The target was an ADAMTS cysteine-rich domain-containing protein from Clupeocephala, possibly a single domain of it: MHSQIHFMNEWASWGGWSVCSCSCGGGASVRTRTCITRNLIGGPCPGDTRQYKICNTKECPADSMDFRELQCKAFNDRPLVSGSSYRWTTFHGGSDPCELSCLAIGHNFYYNFGRVLDGTPCQSDQGTVCVNGKCLVFL

The starting design was a minibinder of 74 residues: QLEFNFEDYLVIIQDKKTGKEDFKRLSLEAIKELVEENGFDFEDYRFYIFTKDGKRHYYIPNEEDFEIFLKEEQ

This is the structural model for those sequences.
Amino acid sequence: MHSQIHFMNEWASWGGWSVCSCSCGGGASVRTRTCITRNLIGGPCPGDTRQYKICNTKECPADSMDFRELQCKAFNDRPLVSGSSYRWTTFHGGSDPCELSCLAIGHNFYYNFGRVLDGTPCQSDQGTVCVNGKCLVFL
Amino acid sequence: QLEFNFEDYLVIIQDKKTGKEDFKRLSLEAIKELVEENGFDFEDYRFYIFTKDGKRHYYIPNEEDFEIFLKEEQ
């Protein structure tokens, strides 16, 4: 066996876990890795560049505000493109649980403010949270 | 569509007994002053704080969690 070594494309070590997106009630942390390309023939590394975990799973106190509701309220009194401002509450009729739909209080319409923050629950049970707009299951 | 992007920290102060909410846009230094100089009482009030880029949210029901917030944001 000669000493020639064929280098394949391979993953670098994982980076460290990010600060959690939420301080209680469940959030998401991410770590990343880079595929080290050693030659043009080897193709991409198998597997993912990102890994997510649930963090800070201790429940918030029982009288704490729901996180989706809190996100809607963060837009209270901010002018929309039209210049009009509203106060907001959760709109439960949206089709995508990882999009933030908020009902204008005192009105008959809702507004989609985009993706919910990482760590927002997307289903009723533990272990499912939105990360980067996707509902992920963590068992 | 709009993104979470705040000019300062968005601070929501909630009265624990009534549930009433007060919204303020504050710099980190102003938040520290609010707690230290205004005699903020965590027995009666709590904070919810969104970071400027909207990527982190803090639930702050007590002084211990407030110190964690300060440490992480400095």

The site centered on a helical stretch of the target bearing Phe67, Leu70, Gln71, Lys73, Ala74 and Phe75. The binder laid its strands across this stretch, and its fourth strand paired with the backbone of a neighboring target loop at Ser21 and Ser23. Near the binder's N terminus, Leu2 and Phe4 reached target Leu100, Phe113 and Leu117.

No experiments stand behind these structures or binding outcomes; all are computed predictions. Each mutant was made from the baseline, the best design up to that point, and compared with it.

## Glu21Arg

The thing to know about Glu21Arg is that it weakened the predicted interaction. In the binder's second strand, Glu21 had rested against target Lys73 and formed a salt bridge with it. The mutant had no reliable placement on the target. Setting one positive charge beside another may have contributed, and the replacement was dropped.

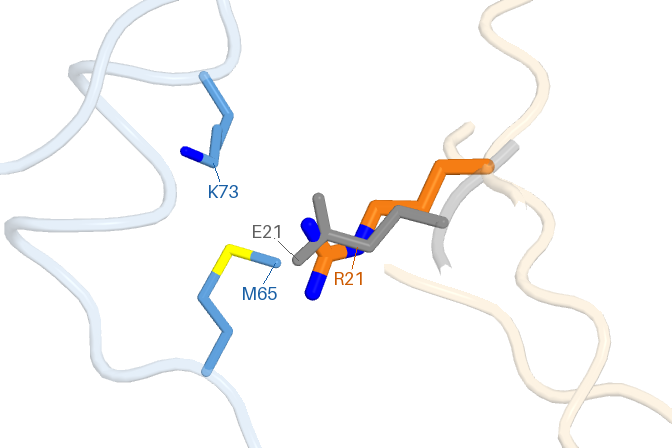
Glu21Arg near target Met65 and Lys73, with the old side chain in gray, the new one in orange and target residues in blue. Each close-up shows one of several predicted models, with close polar atoms joined by dashes; the description keeps to bonds found in a majority of the models.

## Tyr48Trp

Honestly, the Tyr48Trp mutant looked like a step backward in the predictions. Binder Tyr48, in the third strand, had hydrogen-bonded to the backbone of target Met65 while packing against Met65 and Leu70. No dependable complex emerged with tryptophan, whose larger ring system lacks the hydroxyl and probably could not reproduce that fit.

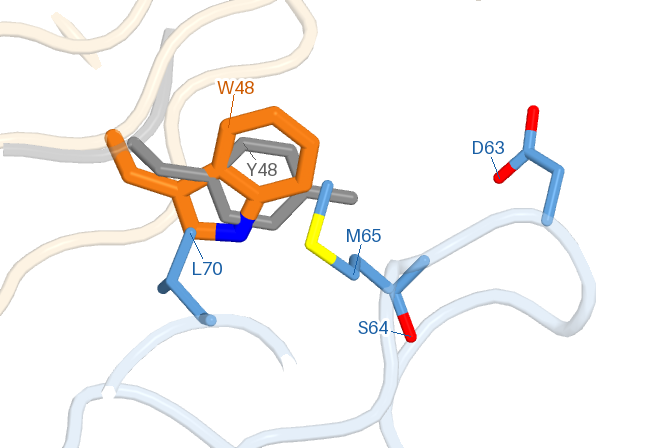
Tyr48Trp beside target Asp63, Ser64, Met65 and Leu70.

## Lys16Tyr

The computed effect of Lys16Tyr on binding was strongly detrimental. Lys16 sat in a binder loop and made no lasting contact with the target, yet the mutant could not be placed with any certainty. The contacts did not explain this loss.

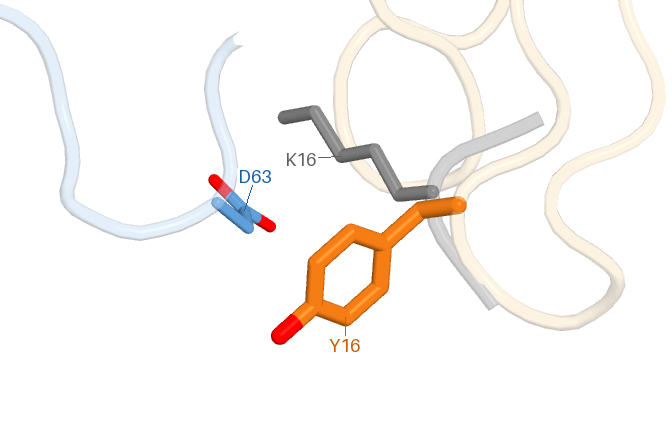
Lys16Tyr near target Asp63, with the mutant overlaid on the earlier design's pose.

## Glu21Ile

In the modelled complex, Glu21Ile bound less favorably than the baseline. Isoleucine could not keep the glutamate's salt bridge to target Lys73, and no clear binding arrangement emerged. In this design, its branched hydrocarbon apparently offered too little in exchange.

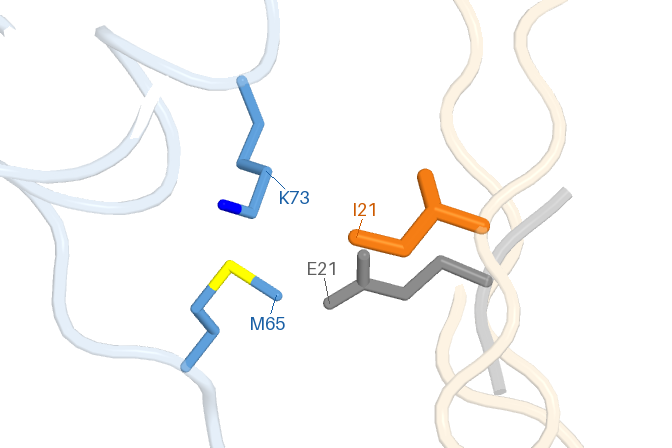
Glu21Ile alongside target Met65 and Lys73.

## Leu10Arg/Tyr59Phe

Per the model, Leu10Arg/Tyr59Phe probably lowered affinity. Leu10, in the binder's first strand, had covered target Ala74. Tyr59, in the fourth, had packed against target Cys24, Pro61 and Ser64 and made a backbone hydrogen bond to Ser23. The mutant's placement was uncertain. A long, charged arginine may have suited the small nonpolar alanine poorly, but its effect could not be separated from losing the tyrosine hydroxyl.

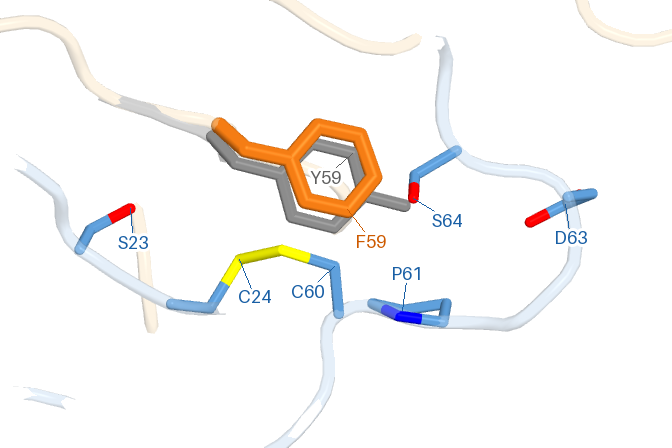
Tyr59Phe among target Ser23, Cys24, Pro61 and Ser64.

## Phe50Ser

Relative to the baseline, Phe50Ser was predicted to disfavor complex formation. From the binder's third strand, Phe50 had reached target Leu70, Gln71, Ala74 and Leu117 at the heart of the site. Small, polar serine probably left this largely hydrophobic patch uncovered, and no convincing complex resulted. The starting design remained the baseline.

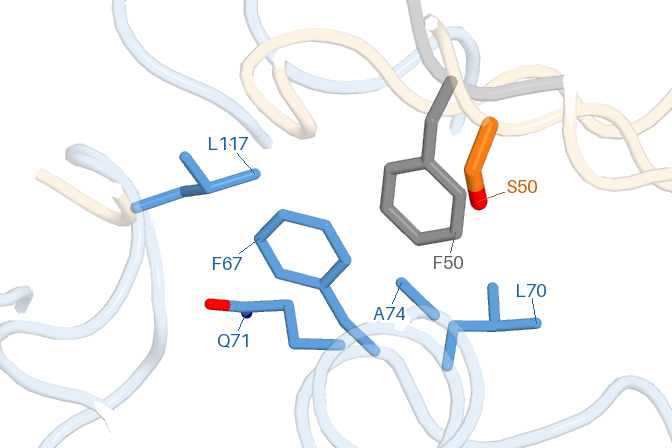
Phe50Ser facing target Phe67, Leu70, Gln71, Ala74 and Leu117.

## Phe23Thr

The thing to know about Phe23Thr is that it strengthened the predicted interaction. In the binder's second strand, Phe23 had leaned on target Lys73, whereas threonine hydrogen-bonded to that residue's backbone. Binder Ile12 now also touched Lys73, and binder Glu21 gained a salt bridge and a backbone hydrogen bond to target Arg87, although Phe50 lost touch with target Ala74.

Removing the bulky ring may have let neighboring residues settle closer, so the benefit need not have come from threonine's own hydrogen bond. Phe23Thr was carried forward.

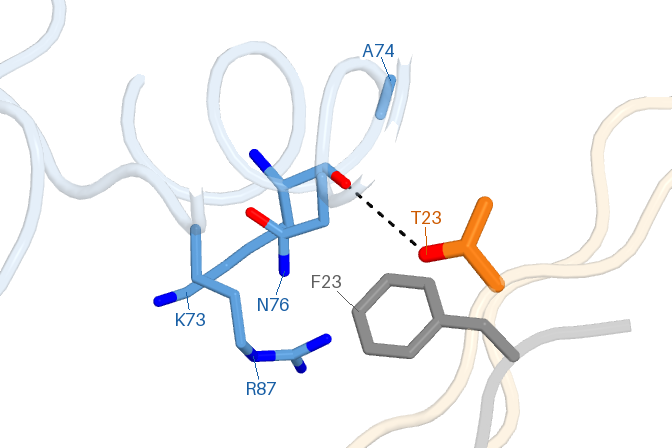
Phe23Thr next to target Lys73, Ala74, Asn76 and Arg87.

## Leu2Glu/Ile12Phe

The Leu2Glu/Ile12Phe mutant looked, frankly, like a setback for predicted binding. In the binder's N-terminal loop, position 2 kept its contact with target Phe75 and exchanged Arg78 for Phe113. In the first strand, Phe12 added target Ala74 to the Leu70 and Lys73 contacts that isoleucine had made. However, binder Glu21 lost its packing against Lys73 and both links to target Arg87. The larger ring may have displaced its neighbor, though neither replacement was tested alone.

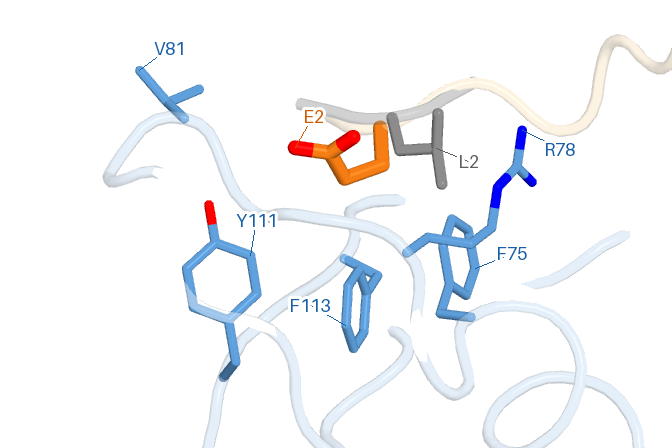
Leu2Glu near target Phe75, Arg78 and Phe113.

## Tyr59Ile

The predicted effect of Tyr59Ile on binding was roughly neutral. Isoleucine kept the backbone hydrogen bond to target Ser23 and the packing against Cys24, while trading Ser64 for Cys60. Elsewhere, binder Arg46 gained a hydrogen bond to the backbone of target Asp63 and Phe50 regained target Ala74, but Thr23 lost its hydrogen bond. An aromatic ring thus seemed dispensable here. With no clear gain, tyrosine stayed.

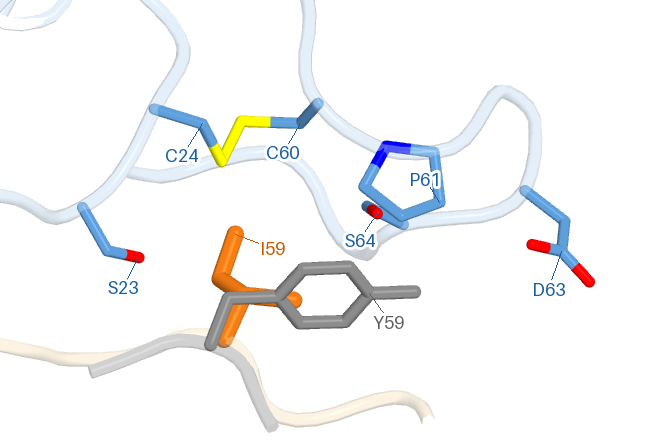
Tyr59Ile beside target Ser23, Cys24, Cys60 and Ser64.

## Ile12Ser/Glu21Ala

In the calculations, Ile12Ser/Glu21Ala bound far less favorably than the baseline. Binder Ile12 had lain against target Leu70 and Lys73, while Glu21 had engaged target Lys73 and Arg87. Shortening both left no trustworthy complex. Too much packing may have vanished from adjacent strands at once, but each replacement's share was unknown.

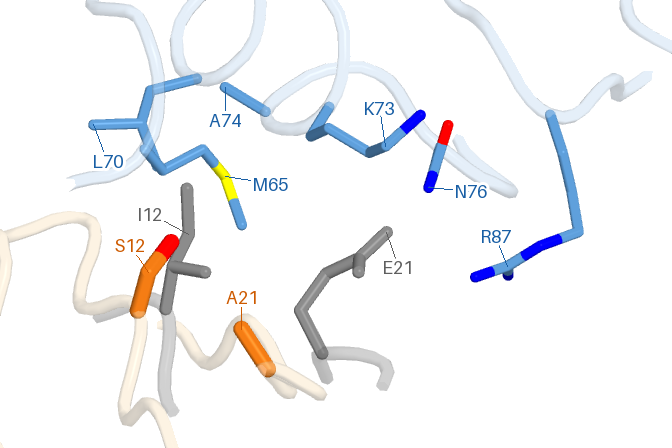
Ile12Ser/Glu21Ala opposite target Leu70, Lys73, Ala74 and Arg87.

## Thr23Asp

Per the model, Thr23Asp probably reduced affinity. Aspartate formed a salt bridge with target Arg87 in place of threonine's hydrogen bond to the Lys73 backbone. Meanwhile, binder Ile12 came away from target Leu70 and Lys73, and Glu21 lost its backbone hydrogen bond to Arg87. The new charge pair apparently did not repay the disturbance around it.

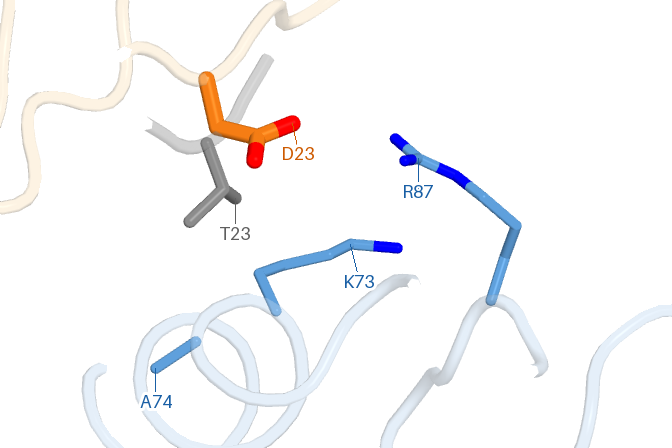
Thr23Asp with target Lys73, Ala74 and Arg87.

## Tyr48Ala

Compared with the baseline, Tyr48Ala was predicted to disfavor complex formation heavily. Alanine removed both the ring that had covered target Met65 and Leu70 and the hydroxyl available to the Met65 backbone. The binder found no well-defined position, suggesting that this side chain served as an anchor.

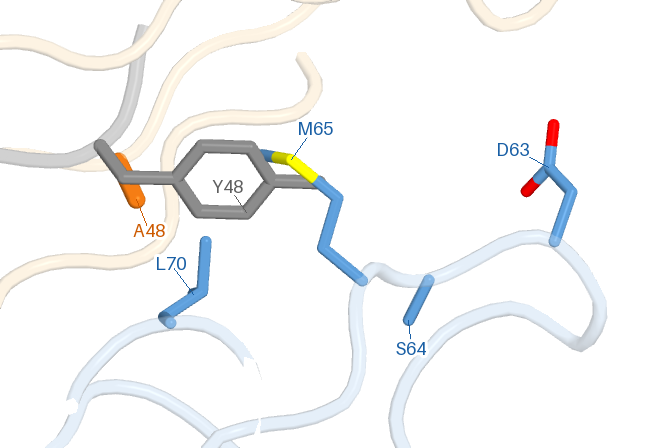
Tyr48Ala near target Asp63, Ser64, Met65 and Leu70.

## Tyr59Trp

The main point about Tyr59Trp is that it weakened the modelled interaction. Tryptophan preserved tyrosine's contacts and added target Cys60 and Pro61, while binder Gln1 reached target Gly114. However, binder Phe50 exchanged target Gln71 for Ala74, and the hydrogen bonds from Glu21 to target Arg87 and from Thr23 to target Lys73 disappeared. Accommodating the larger ring may have shifted the binder, so that more local contact gave a poorer overall fit.

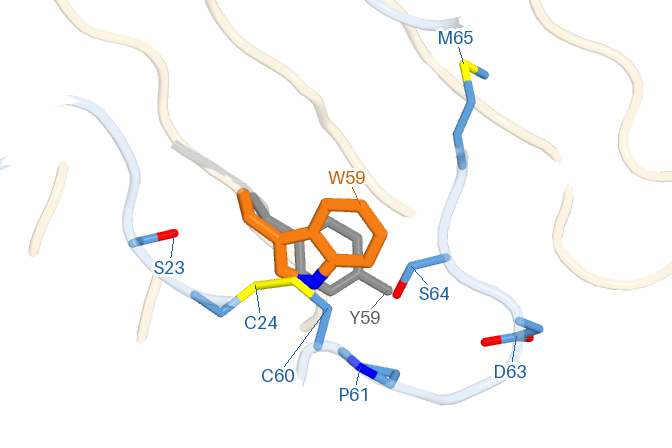
Tyr59Trp among target Ser23, Cys24, Cys60, Pro61 and Ser64.

## Glu21Pro

Honestly, the Glu21Pro mutant looked like a step down in computed binding. Glutamate had formed salt bridges with target Lys73 and Arg87 and a backbone hydrogen bond to Arg87; proline gave no reliable complex. With its constrained ring and no backbone NH, proline may have distorted the binder's second strand.

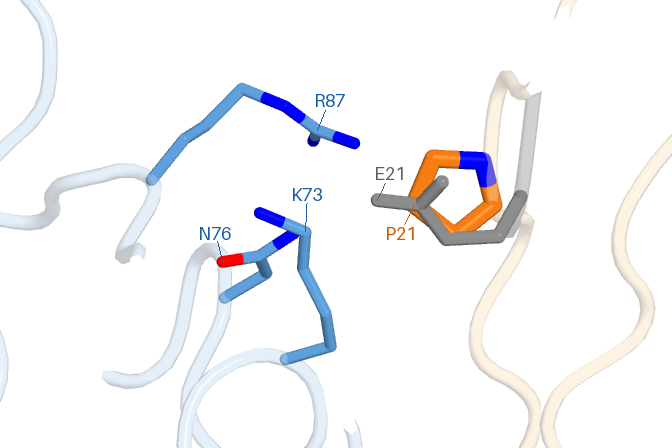
Glu21Pro beside target Lys73, Asn76 and Arg87.

## Tyr48Met

The effect of Tyr48Met on predicted binding was severely detrimental. Methionine offered hydrophobic bulk for target Met65 and Leu70 but could not donate tyrosine's hydrogen bond, and the mutant's placement was unresolved. Together with tryptophan and alanine, it suggested that this spot needed a flat ring of tyrosine's size tipped by a hydroxyl.

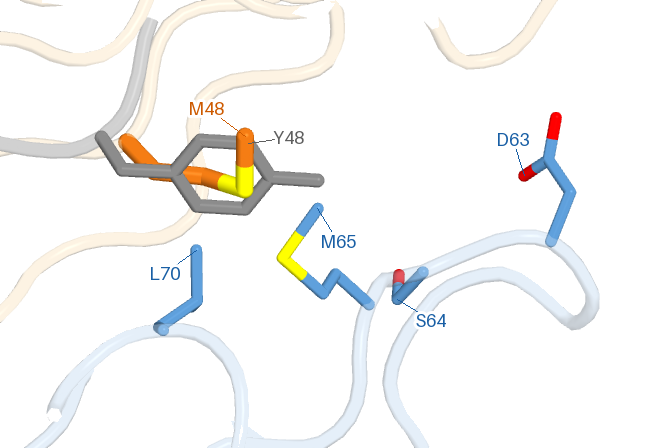
Tyr48Met facing target Asp63, Ser64, Met65 and Leu70.

## His57Ala

In the modelled complex, His57Ala bound far more favorably than the baseline. In the binder's fourth strand, His57 had touched target Cys22 and Phe67 and bonded to the Ser21 backbone through both its backbone and its side chain. Alanine kept the Phe67 contact and paired backbone to backbone with both Ser21 and Ser23, as histidine had in the starting design.

Binder Tyr59 gained target Cys22, Phe50 regained target Ala74, and Arg46 swapped its salt bridge with target Asp63 for a hydrogen bond to that residue's backbone. Binder Ile12 lost target Leu70, and Thr23 lost its hydrogen bond. The small side chain plausibly let the strand lie more snugly against the target loop. His57Ala joined Phe23Thr in the baseline.

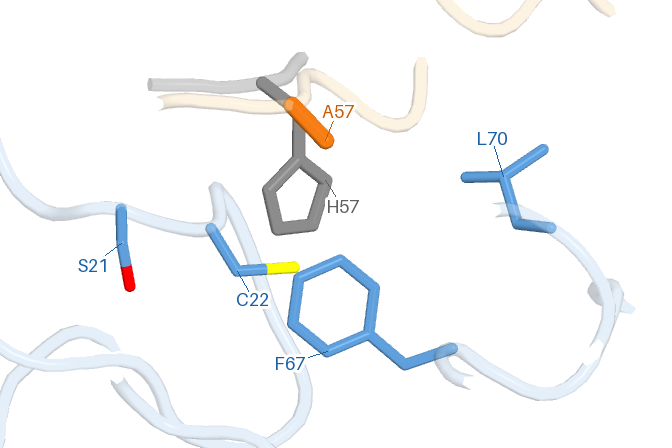
His57Ala alongside target Ser21, Cys22, Phe67 and Leu70.

## Glu3Gly/Glu21Val

According to the model, Glu3Gly/Glu21Val probably boosted affinity. Glu3, in the binder's N-terminal loop, had only grazed target Phe75 and Arg78, and glycine made no consistent contact. Val21 gave up both salt bridges but retained the packing against target Lys73 and the backbone hydrogen bond to Arg87. Binder Ile12 recovered target Leu70, while Phe4 lost target Leu117.

Valine suits strands and glycine loosens loops, so either could have helped. The similar isoleucine had fared worse at position 21 in the starting design, which cautioned against crediting valine alone. Both replacements were carried forward.

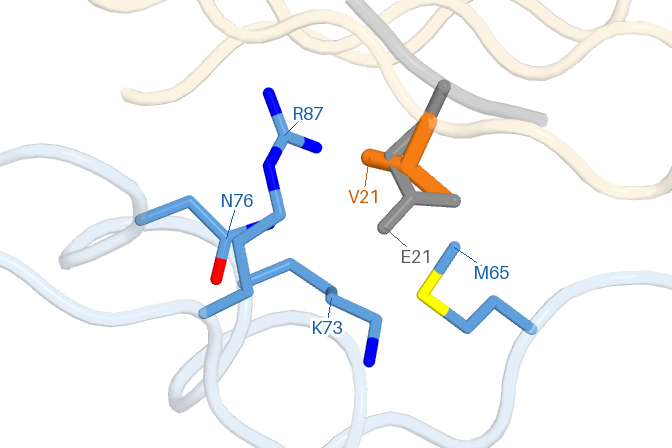
Glu21Val near target Met65, Lys73, Asn76 and Arg87.

## Lys55Leu

Relative to the baseline, Lys55Leu seemed to disfavor complex formation in the predictions. At this binder loop position, lysine and leucine alike only brushed target Ser21 and Leu117. The contacts offered no explanation, and lysine stayed.

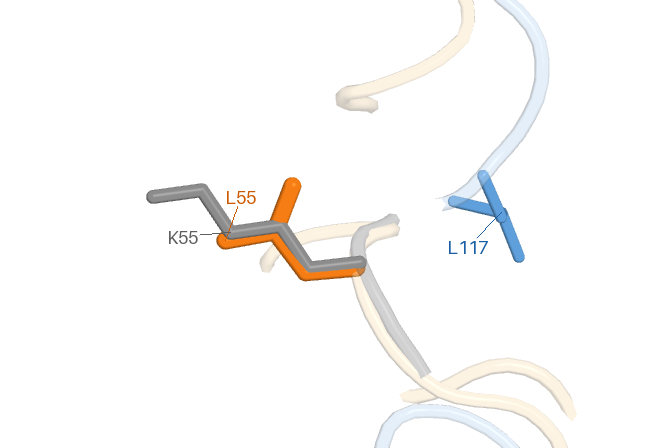
Lys55Leu beside target Leu117.

## Lys55Arg

The thing to know about Lys55Arg is that it left the predicted interaction about the same. Arginine kept the positive charge and the glancing contact with target Ser21 and Leu117. Binder Gly3 gained a backbone pairing with target Phe113 and Phe4 reached target Gln71 and Leu100, while Leu2 lost target Leu117. These shifts brought no clear advantage, and the replacement was not kept.

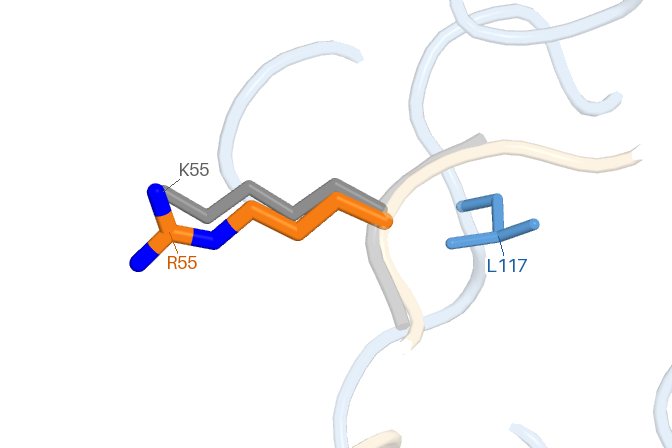
Lys55Arg next to target Leu117.

## The final design

The best design carried Glu3Gly/Glu21Val/Phe23Thr/His57Ala and was predicted to bind far better than the start, with a confidently modelled interface. Its sequence was: QLGFNFEDYLVIIQDKKTGKVDTKRLSLEAIKELVEENGFDFEDYRFYIFTKDGKRAYYIPNEEDFEIFLKEEQ

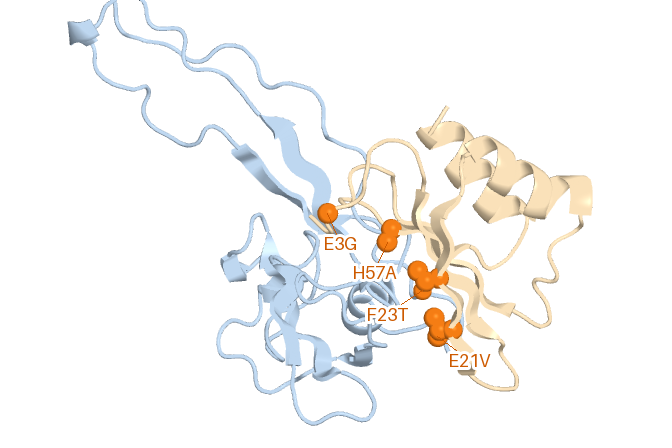
The whole final complex, with the target in pale blue, the binder in pale orange and side chains that differ from the start as orange spheres.

## What this target wanted from a binder

The predictions favored a hydrophobic strand face over target Leu70 and Ala74, supplied by binder Leu10, Ile12, Tyr48 and Phe50. Tyr48, which also bonded to the target Met65 backbone, tolerated none of the replacements tried, and position 50 did better with an aromatic ring than with serine.

Along the target loop at Ser21 and Ser23, they favored backbone pairing, with a small alanine at binder position 57 and either tyrosine or isoleucine at 59. Near target Lys73 and Arg87, they preferred compact, neutral threonine at binder position 23. Position 21 worked as glutamate or, alongside Gly3 in the later design, as valine, so its salt bridges appeared dispensable. Peripheral position 55 did better with lysine or arginine than with leucine.

The predictions argued against tryptophan at binder positions 48 and 59, aspartate at 23, tyrosine at 16, and shortening 12 and 21 together. Arginine, isoleucine and proline at 21 also lost ground in the designs where they were tried. Overall, the modelled gains came with smaller side chains around an intact hydrophobic center, while an added salt bridge or a larger ring did not ensure a better fit.